# Reading the interface between a nanobody and PqqD

The target was pyrroloquinoline quinone biosynthesis protein PqqD from Streptomyces: MNGAPARCWRLRRGVRLGHDPVRRTPVLLHPEGVLLLNETAAAILRVCQDTAGAAEIEDVLAERYDTVDTEEVEAFLAALAARHLLEPVTSAQTSAPGGAGPESGRHCGG

The starting nanobody, numbered sequentially along its chain, was: QVQLQESGGGLVQPGGSLRLSCAASGTPISRRSLGWYRQAPGKERELVASIIVSGALYYAESVEGRFTISRDNVKNTLYLQMNSLKPEDTAMYYCRDENTDSWGQGTQVTVSS

Co-folded model of the target and the binder:
């Protein structure tokens, strides 16, 4: 996929998902600060621990919630990228051998 | 478009508290990414705290545990409660709407013995 915006995301090096036992809330930790997460944000970021695209994130959220606001998901990812907590990854994918036809350019592989 | 006006700054002793307000007009602030930034003399402007569109709350390491960001959607106002203030918190504080990249004019906070 050439010239398209990077559609895959991962946590930047040094950024990790954790849990604050005192606040009883998931957190995203990095050396310069902390992000206190609600459950939806945590669900998104669990997917981003491996490289993930918006479609993969939305699919995971759809399993938990009746509706998924795709505009809000994209805004959240952009906000984290602006804070250098996420980084874009050029799509590098491998379809499973013998799988269904080619997936859209939205899948992201390990 | 949003217009932002900060207030609540002032001179305070170390260990004191202040609450900053950022009154927004022109558009509701609900479901937006909003933040407080500060700039000390000779330093770059830095993010202090923000409410990200999802409702997640970000705090810089230097203020975590001491500052609390919040908003009141009825009053269309963003707040920063600053406790346990230190001289290094001295700066001009700015409110920013990250969706439109709009900034307020700033309010000065001075923490001095």
């Amino acid at each position: 996929m050439n010239g398209a915006p990077a559609r895959c995301w991962r946590l930047r090096r040094g950024v990790r998902l954790g849990h604050d036992p005192v606040r009883r809330t998931p957190v995203l930790l990095h050396p310069e600060g902390v992000l206190l997460l609600n459950e939806t944000a945590a669900a998104i970021l669990r997917v981003c621990q491996d490289t993930a695209g918006a479609a993969e994130i939305e699919d995971v959220l759809a399993e938990r919630y009746d509706t998924v606001d795709t505009e809000e998901v994209e805004a959240f990812l952009a906000a984290l990228a602006a804070r250098h907590l996420l980084e874009p990854v050029t799509s590098a994918q491998t379809s499973a051998p013998g799988g269904a036809g080619p997936e859209s350019g939205r899948h992201c592989g390990g | 478009q949003v217009q932002l006006q900060e207030s609540g700054g002032g001179l305070v002793q170390p260990g004191g508290s202040l609450r900053l307000s950022c009154a927004a007009s022109g558009t509701p602030i609900s479901r937006r990414s909003l933040g407080w930034y500060r700039q000390a003399p000779g330093k770059e402007r830095e993010l202090v705290a923000s409410i990200i569109v999802s409702g997640a709350l970000y705090y810089a390491e230097s203020v975590e545990g001491r500052f609390t960001i919040s908003r009141d959607n009825v009053k269309n106002t963003l707040y920063l409660q600053m406790n346990s203030l230190k001289p290094e918190d001295t700066a001009m504080y700015y409110c920013r709407d990250e969706n439109t990249d709009s900034w307020g004019q700033g309010t000065q906070v001075t923490v001095s013995s």

Every structure and effect on binding described here was computed, so each is an informed guess and none is a measurement.

## CDR2 side chains facing target H30 and F76

The first trial made the substitution Y58->F in the starting design, which served as the template. Predicted binding by this variant trailed far behind the template's. In the binder's CDR2, Y58 had hydrogen-bonded to target H30 and rested against H30, G33, V34, L35 and L85. Phenylalanine keeps the ring but lacks the hydroxyl, so the hydrogen bond may have mattered, although the variant could not be placed reliably enough to show this.

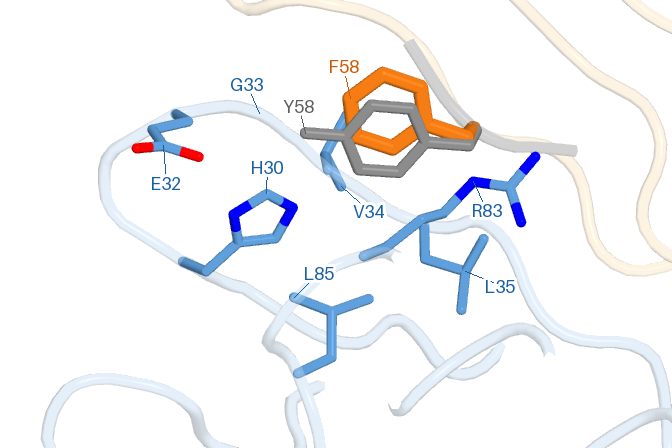
Y58->F beside target H30, V34, L35 and L85, with the old side chain gray, the new one orange and target residues blue. These views use one predicted model apiece and draw its polar contacts as dashes; the text goes by what most predictions agree on, which may be fewer bonds.

For the V53->L variant, binding was expected to be about on par with the template's. The longer side chain touched the same target helix residues, A75 and F76. Nearby changes may have offset one another: binder S54, for example, traded a backbone hydrogen bond to target N38 for a hydrogen bond to target E72. The template kept V53.

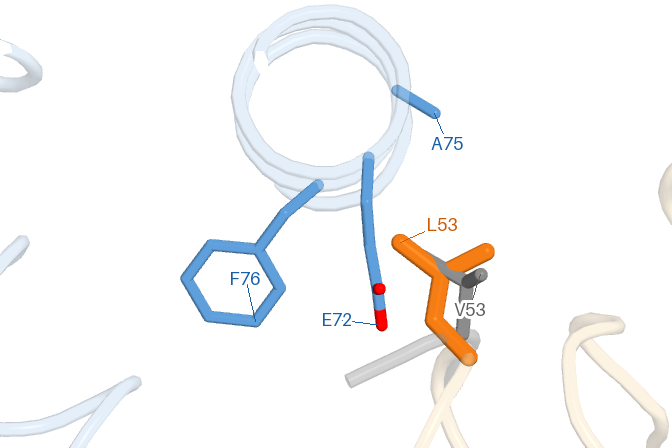
V53->L next to target E72, A75 and F76.

Against the template, Y58->H likely lost on binding by a wide margin, and its position on the target was uncertain. Histidine is aromatic and can form hydrogen bonds, but it is shorter and more polar than tyrosine. It perhaps could not reach target H30 while also covering L35 and L85.

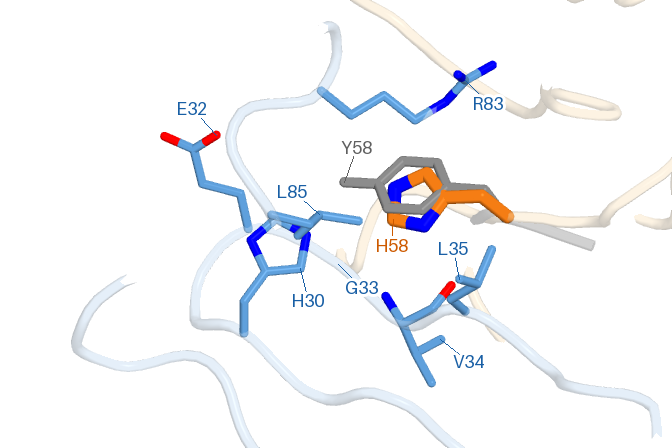
Y58->H laid onto the template's pose, near target H30, L35 and L85.

Introducing Y58->Q into the binder decreased its predicted affinity, though less severely than phenylalanine or histidine had. Glutamine offers a polar tip but no ring to lie against the target strand at G33 to L35. No dependable arrangement emerged, so the milder loss went unexplained. Y58 stayed.

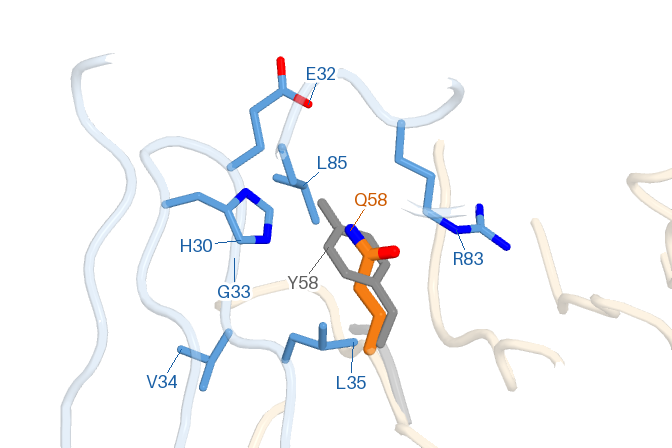
Y58->Q with target H30, G33, V34 and L35.

## The CDR2 loop between the target's strand and helices

Upon A56->G, the complex was predicted to form more readily. Binder A56 had leaned on target L35 and L37, whereas glycine only grazed L35, L36 and N38. Its neighbour G55 gained a backbone-to-backbone hydrogen bond with target N38, and binder S54 bonded to target E72, while binder V53 and S54 both left target F76. Glycine's flexibility may have let the loop settle into better hydrogen bonding. This variant became the template.

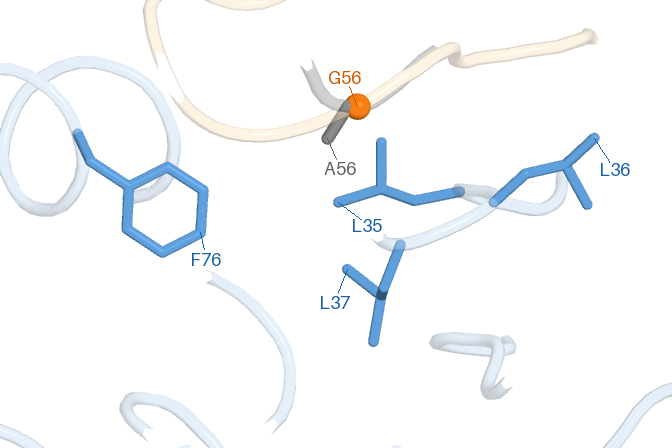
A56->G beside target L35, L36, L37 and F76.

Modelled binding by the I52->V variant fell far short of the new template's. Binder I52 had sat against target L35, F76, L80 and R83, a largely nonpolar patch. Valine is only one carbon smaller, yet the variant had no trustworthy placement, which suggested that this position needed the extra reach. I52 was retained.

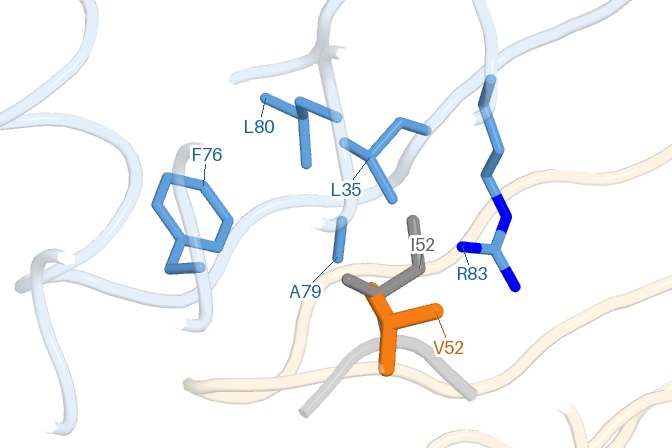
I52->V laid onto the template's pose, among target L35, F76, L80 and R83.

For the S54->F variant, binding was expected to be much stronger than the template's. Serine had engaged only target E72. Phenylalanine gave up that hydrogen bond but nestled among target L61, Y65, E72 and F76, with its backbone bonded to N38. Elsewhere, binder R31 bonded to the backbone of target T67, V53 regained target F76 and Y58 reached target R83, although I52 lost target L35. The ring probably filled a hydrophobic pocket that serine had left empty. F54 joined G56 in the template.

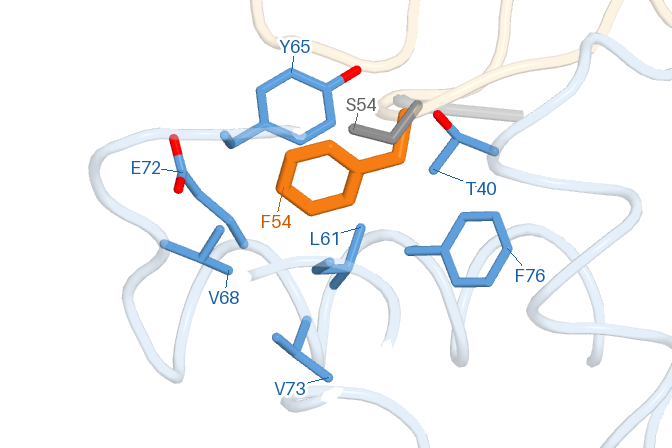
S54->F among target L61, Y65, E72 and F76, with the old binder laid onto the new pose.

Against this template, I52->S likely lost heavily on binding. Isoleucine had been touching target F76, A79, L80 and R83, and with serine the binder could not be positioned with any certainty. As with valine, a shorter side chain presumably left the patch uncovered, and serine's polarity would have suited it poorly. The template was unchanged.

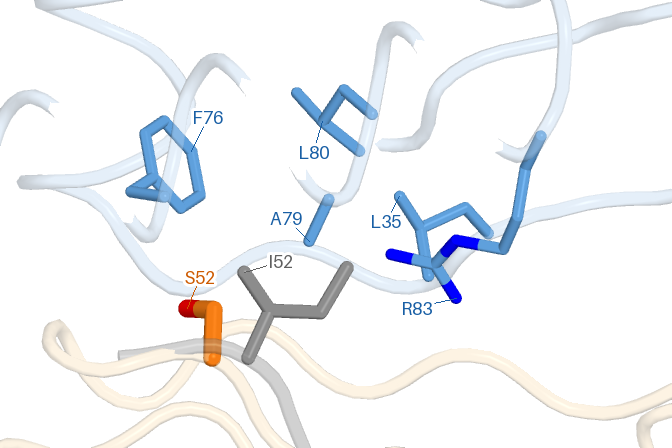
I52->S facing target F76, A79, L80 and R83.

Introducing I52->L + V53->L + G56->A increased the binder's predicted affinity. L52 kept target F76 and R83 but let go of A79 and L80. L53 added target E72 to its contact with F76, and A56 settled against target L35 and F76. Binder F54 now also reached target I44 and V73, and binder E61 touched target E32, while R31 lost its bond to target T67.

The loop seemed to fit more snugly around the target's F76, but no single substitution could take the credit. Leucine at 53 had earlier made little difference, and glycine had been preferred at 56, so their effects may have depended on their neighbours. All three substitutions were carried forward.

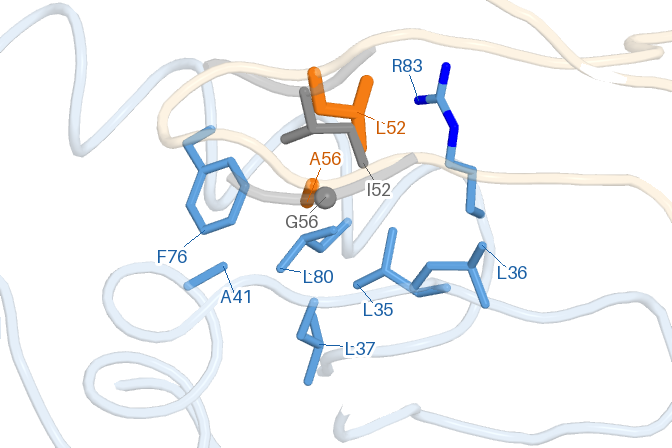
I52->L and G56->A with target L35, F76, L80 and R83.

## The salt bridges and the surface around target H30

Upon R31->V + Y58->Q + E98->M, the complex was predicted to form far less readily, and its geometry was unresolved. Binder R31 in CDR1 had made a salt bridge with target E72, and E98 in CDR3 another with target R83. Uncharged replacements could make neither. Because Y58->Q had already been unfavorable alone, the trial did not reveal what the bridges were worth. None of these substitutions was kept.

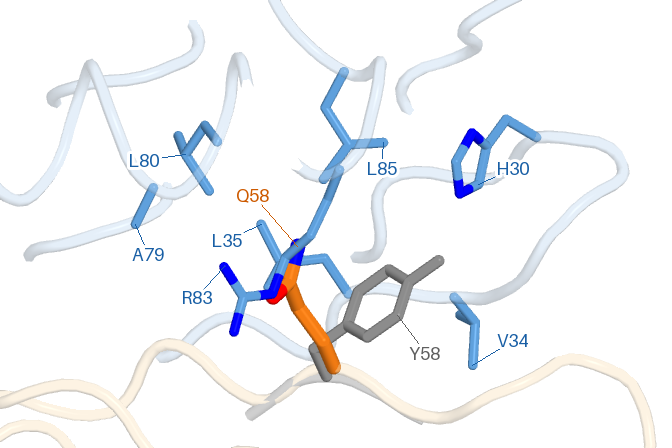
Y58->Q laid onto the template's pose, near target H30, L35, R83 and L85.

Computed binding by the Y58->N variant lagged far behind the template's, with no reliable placement on the target. Tyrosine had stretched from target H30 across the strand to R83 and L85. Asparagine's short amide probably could not span that surface, and the remodelled loop did not make up for it. Y58 remained.

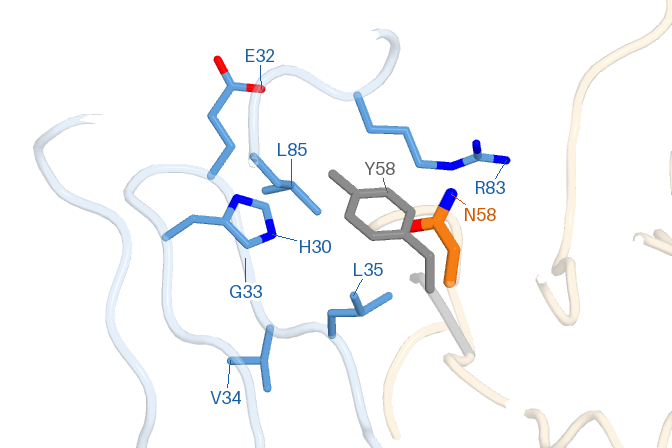
Y58->N beside target H30, V34, R83 and L85.

## The pocket by target I44 and F76, and its surroundings

For the F54->Y variant, binding was expected to roughly match the template's. Tyrosine kept the backbone bond to target N38 and the contacts with I44, L61, V73 and F76. It lost target Y65 and E72, but touched T40 and hydrogen-bonded to the backbone of V73. The pocket apparently accepted a hydroxyl that found a partner, without net benefit, so the template kept F54.

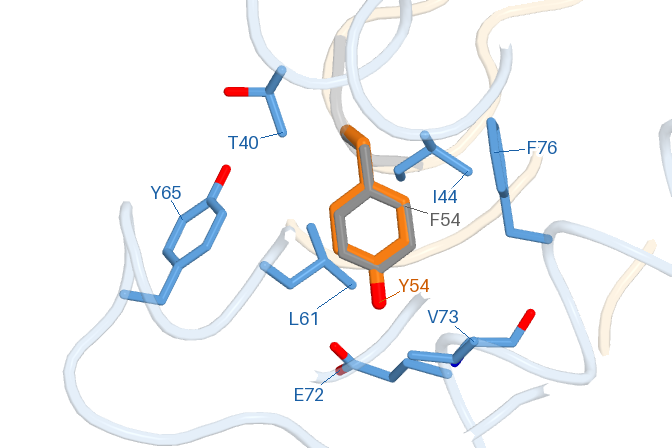
F54->Y among target T40, I44, L61, V73 and F76.

Against the template, F54->S likely lost a great deal of binding strength. Serine preserved the backbone bond to target N38 and still touched F76, but left I44, L61, Y65, E72 and V73. Binder L53 and A56 also slipped off target F76. This reversal, which was not kept, supported the idea that the ring both filled the pocket and steadied its neighbours.

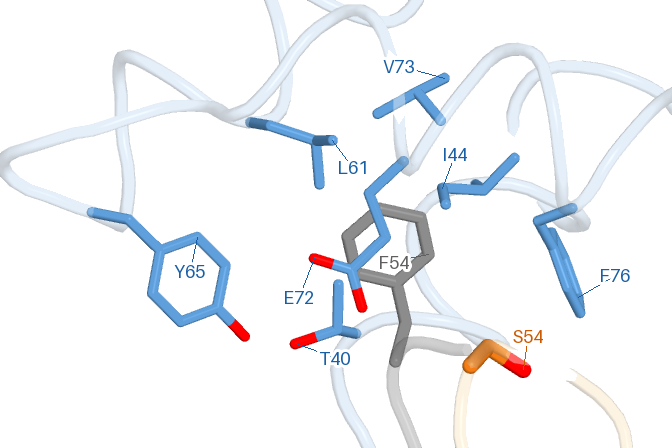
F54->S with target I44, L61, Y65, V73 and F76.

Introducing L52->E + L53->R + Y58->M sharply decreased predicted affinity. E52 formed a salt bridge with target R83, but R53 lost target F76, and M58 touched only target L80. The binder shifted, breaking the backbone hydrogen bonds from its L57 and Y59 to target L36 and V34. A new charge pair apparently could not repay the lost packing and strand pairing, though the blame could not be divided among the substitutions. The template stood.

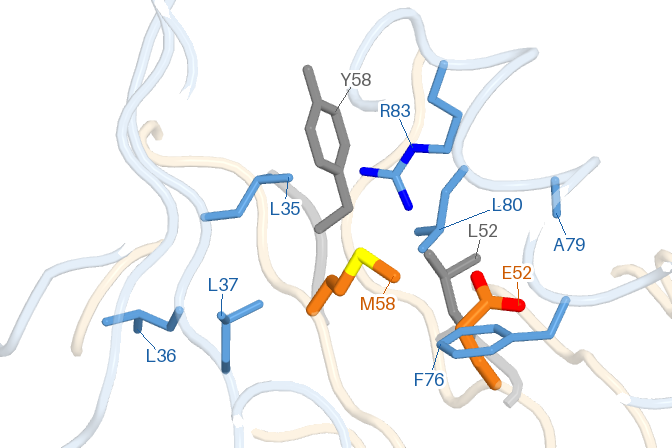
Y58->M and L52->E near target L35, F76, L80 and R83.

Upon A56->F, the modelled complex formed much less readily. The new ring kept alanine's contacts with target L35 and F76 and added L37, A41, I44 and L45, yet binder F54 lost target I44 and E72. The two rings may have competed for the same space, so that wider contact at one position spoiled the fit at another. A56 was retained.

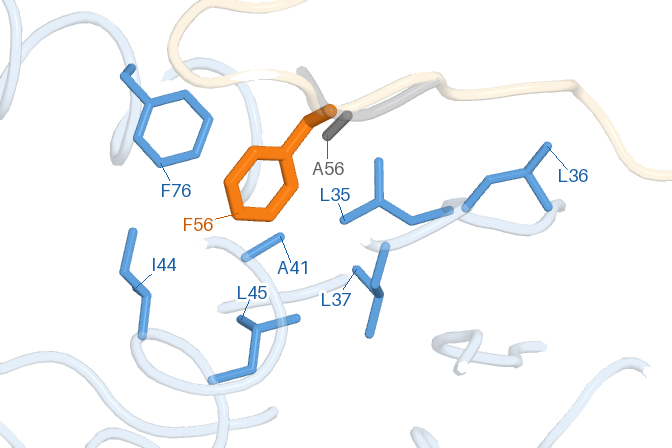
A56->F among target L35, L37, A41, I44, L45 and F76.

Predicted binding by the F54->K + A56->F + Y58->R variant trailed the template's badly, and no credible complex emerged. Flexible, positively charged side chains replaced the rings that had faced target I44 and H30, alongside a substitution already unfavorable by itself. Burying charge was plausibly costly, but the effects could not be separated. The variant was dropped.

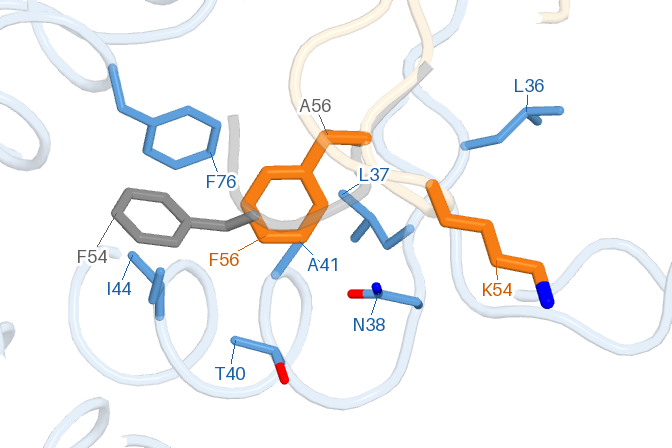
F54->K and A56->F laid onto the template's pose, near target L37, N38, I44 and F76.

For the R31->W + L53->Y + F54->H variant, binding was expected to be far weaker than the template's. W31 merely brushed target E72, where arginine had made a salt bridge, while Y53 kept leucine's partners, target E72 and F76. H54 held the backbone bond to target N38 but rested against T40 instead of the pocket lining. Either the vacated pocket or the missing bridge could have contributed, and the template stayed as it was.

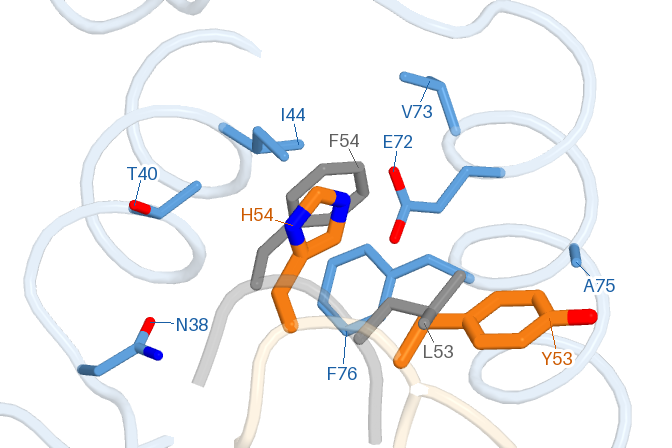
F54->H and L53->Y beside target N38, T40, E72 and F76.

Against the template, L52->A likely lost on binding by a large margin, leaving the binder's placement in doubt. Leucine had lain against target F76 and R83. Alanine is also nonpolar, so its result, like valine's, pointed to a need for length as well as hydrophobicity. L52 was kept.

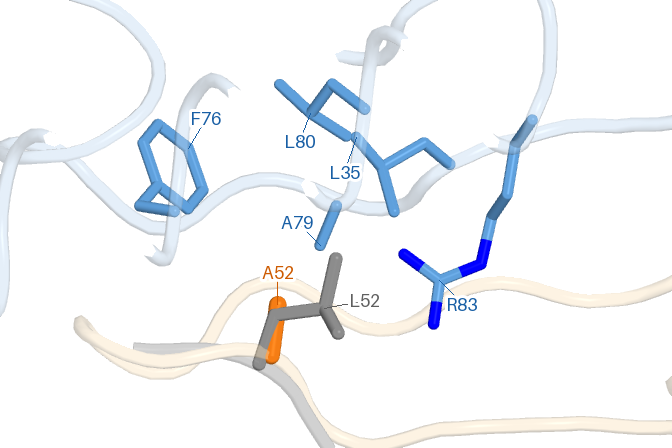
L52->A facing target L35, F76, L80 and R83.

Introducing F54->M decreased predicted affinity, though less than serine had. Methionine kept the backbone bond to target N38 and touched A41, I44, E72, V73 and F76, but missed L61 and Y65. A flexible nonpolar chain seemed only a partial substitute for a broad, rigid ring, and it was not adopted.

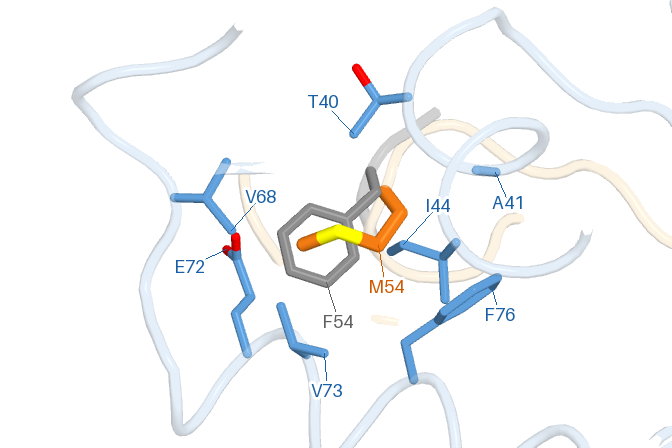
F54->M among target A41, I44, E72, V73 and F76.

## The whole interface

The best design came from the I52->L + V53->L + G56->A trial. With position 56 back at alanine, it differed from the start by I52->L + V53->L + S54->F. It was predicted to bind far better than the starting nanobody, through a confidently modelled interface.

Its sequence was: QVQLQESGGGLVQPGGSLRLSCAASGTPISRRSLGWYRQAPGKERELVASILLFGALYYAESVEGRFTISRDNVKNTLYLQMNSLKPEDTAMYYCRDENTDSWGQGTQVTVSS

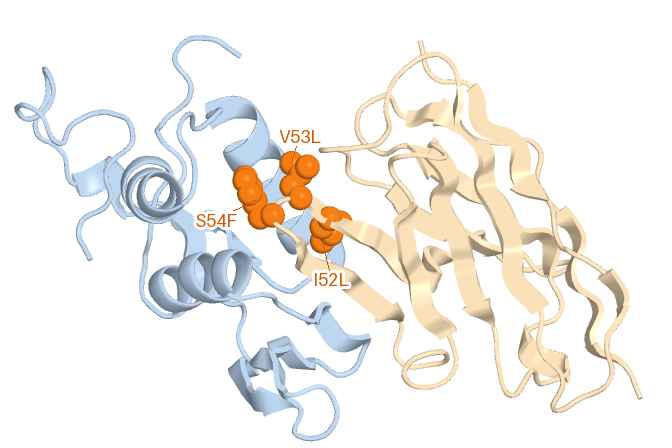
The final complex, with the target pale blue, the binder pale orange and the side chains changed by I52->L + V53->L + S54->F as orange spheres.

For this target, the predictions favored an interface carried by CDR2. Binder position 54 needed a large aromatic side chain, phenylalanine or tyrosine, in the pocket lined by target I44, L61, V73 and F76. Position 58 needed tyrosine, which combined a hydrogen bond to target H30 with broad packing, and no replacement tried matched it. Position 52 called for leucine or isoleucine against target F76 and R83. Position 53 accepted valine or leucine, and position 56 did best when small, as alanine or glycine.

The favored designs also kept the backbone pairing of binder L57 and Y59 with target L36 and V34, and the salt bridges from binder R31 and E98 to target E72 and R83, although none of these was tested alone. The predictions argued against shortening position 52, replacing Y58, crowding position 56 with a ring, or giving position 54 a small or flexible side chain. New charges at CDR2's hydrophobic contacts, tried only in combinations, were also disfavored.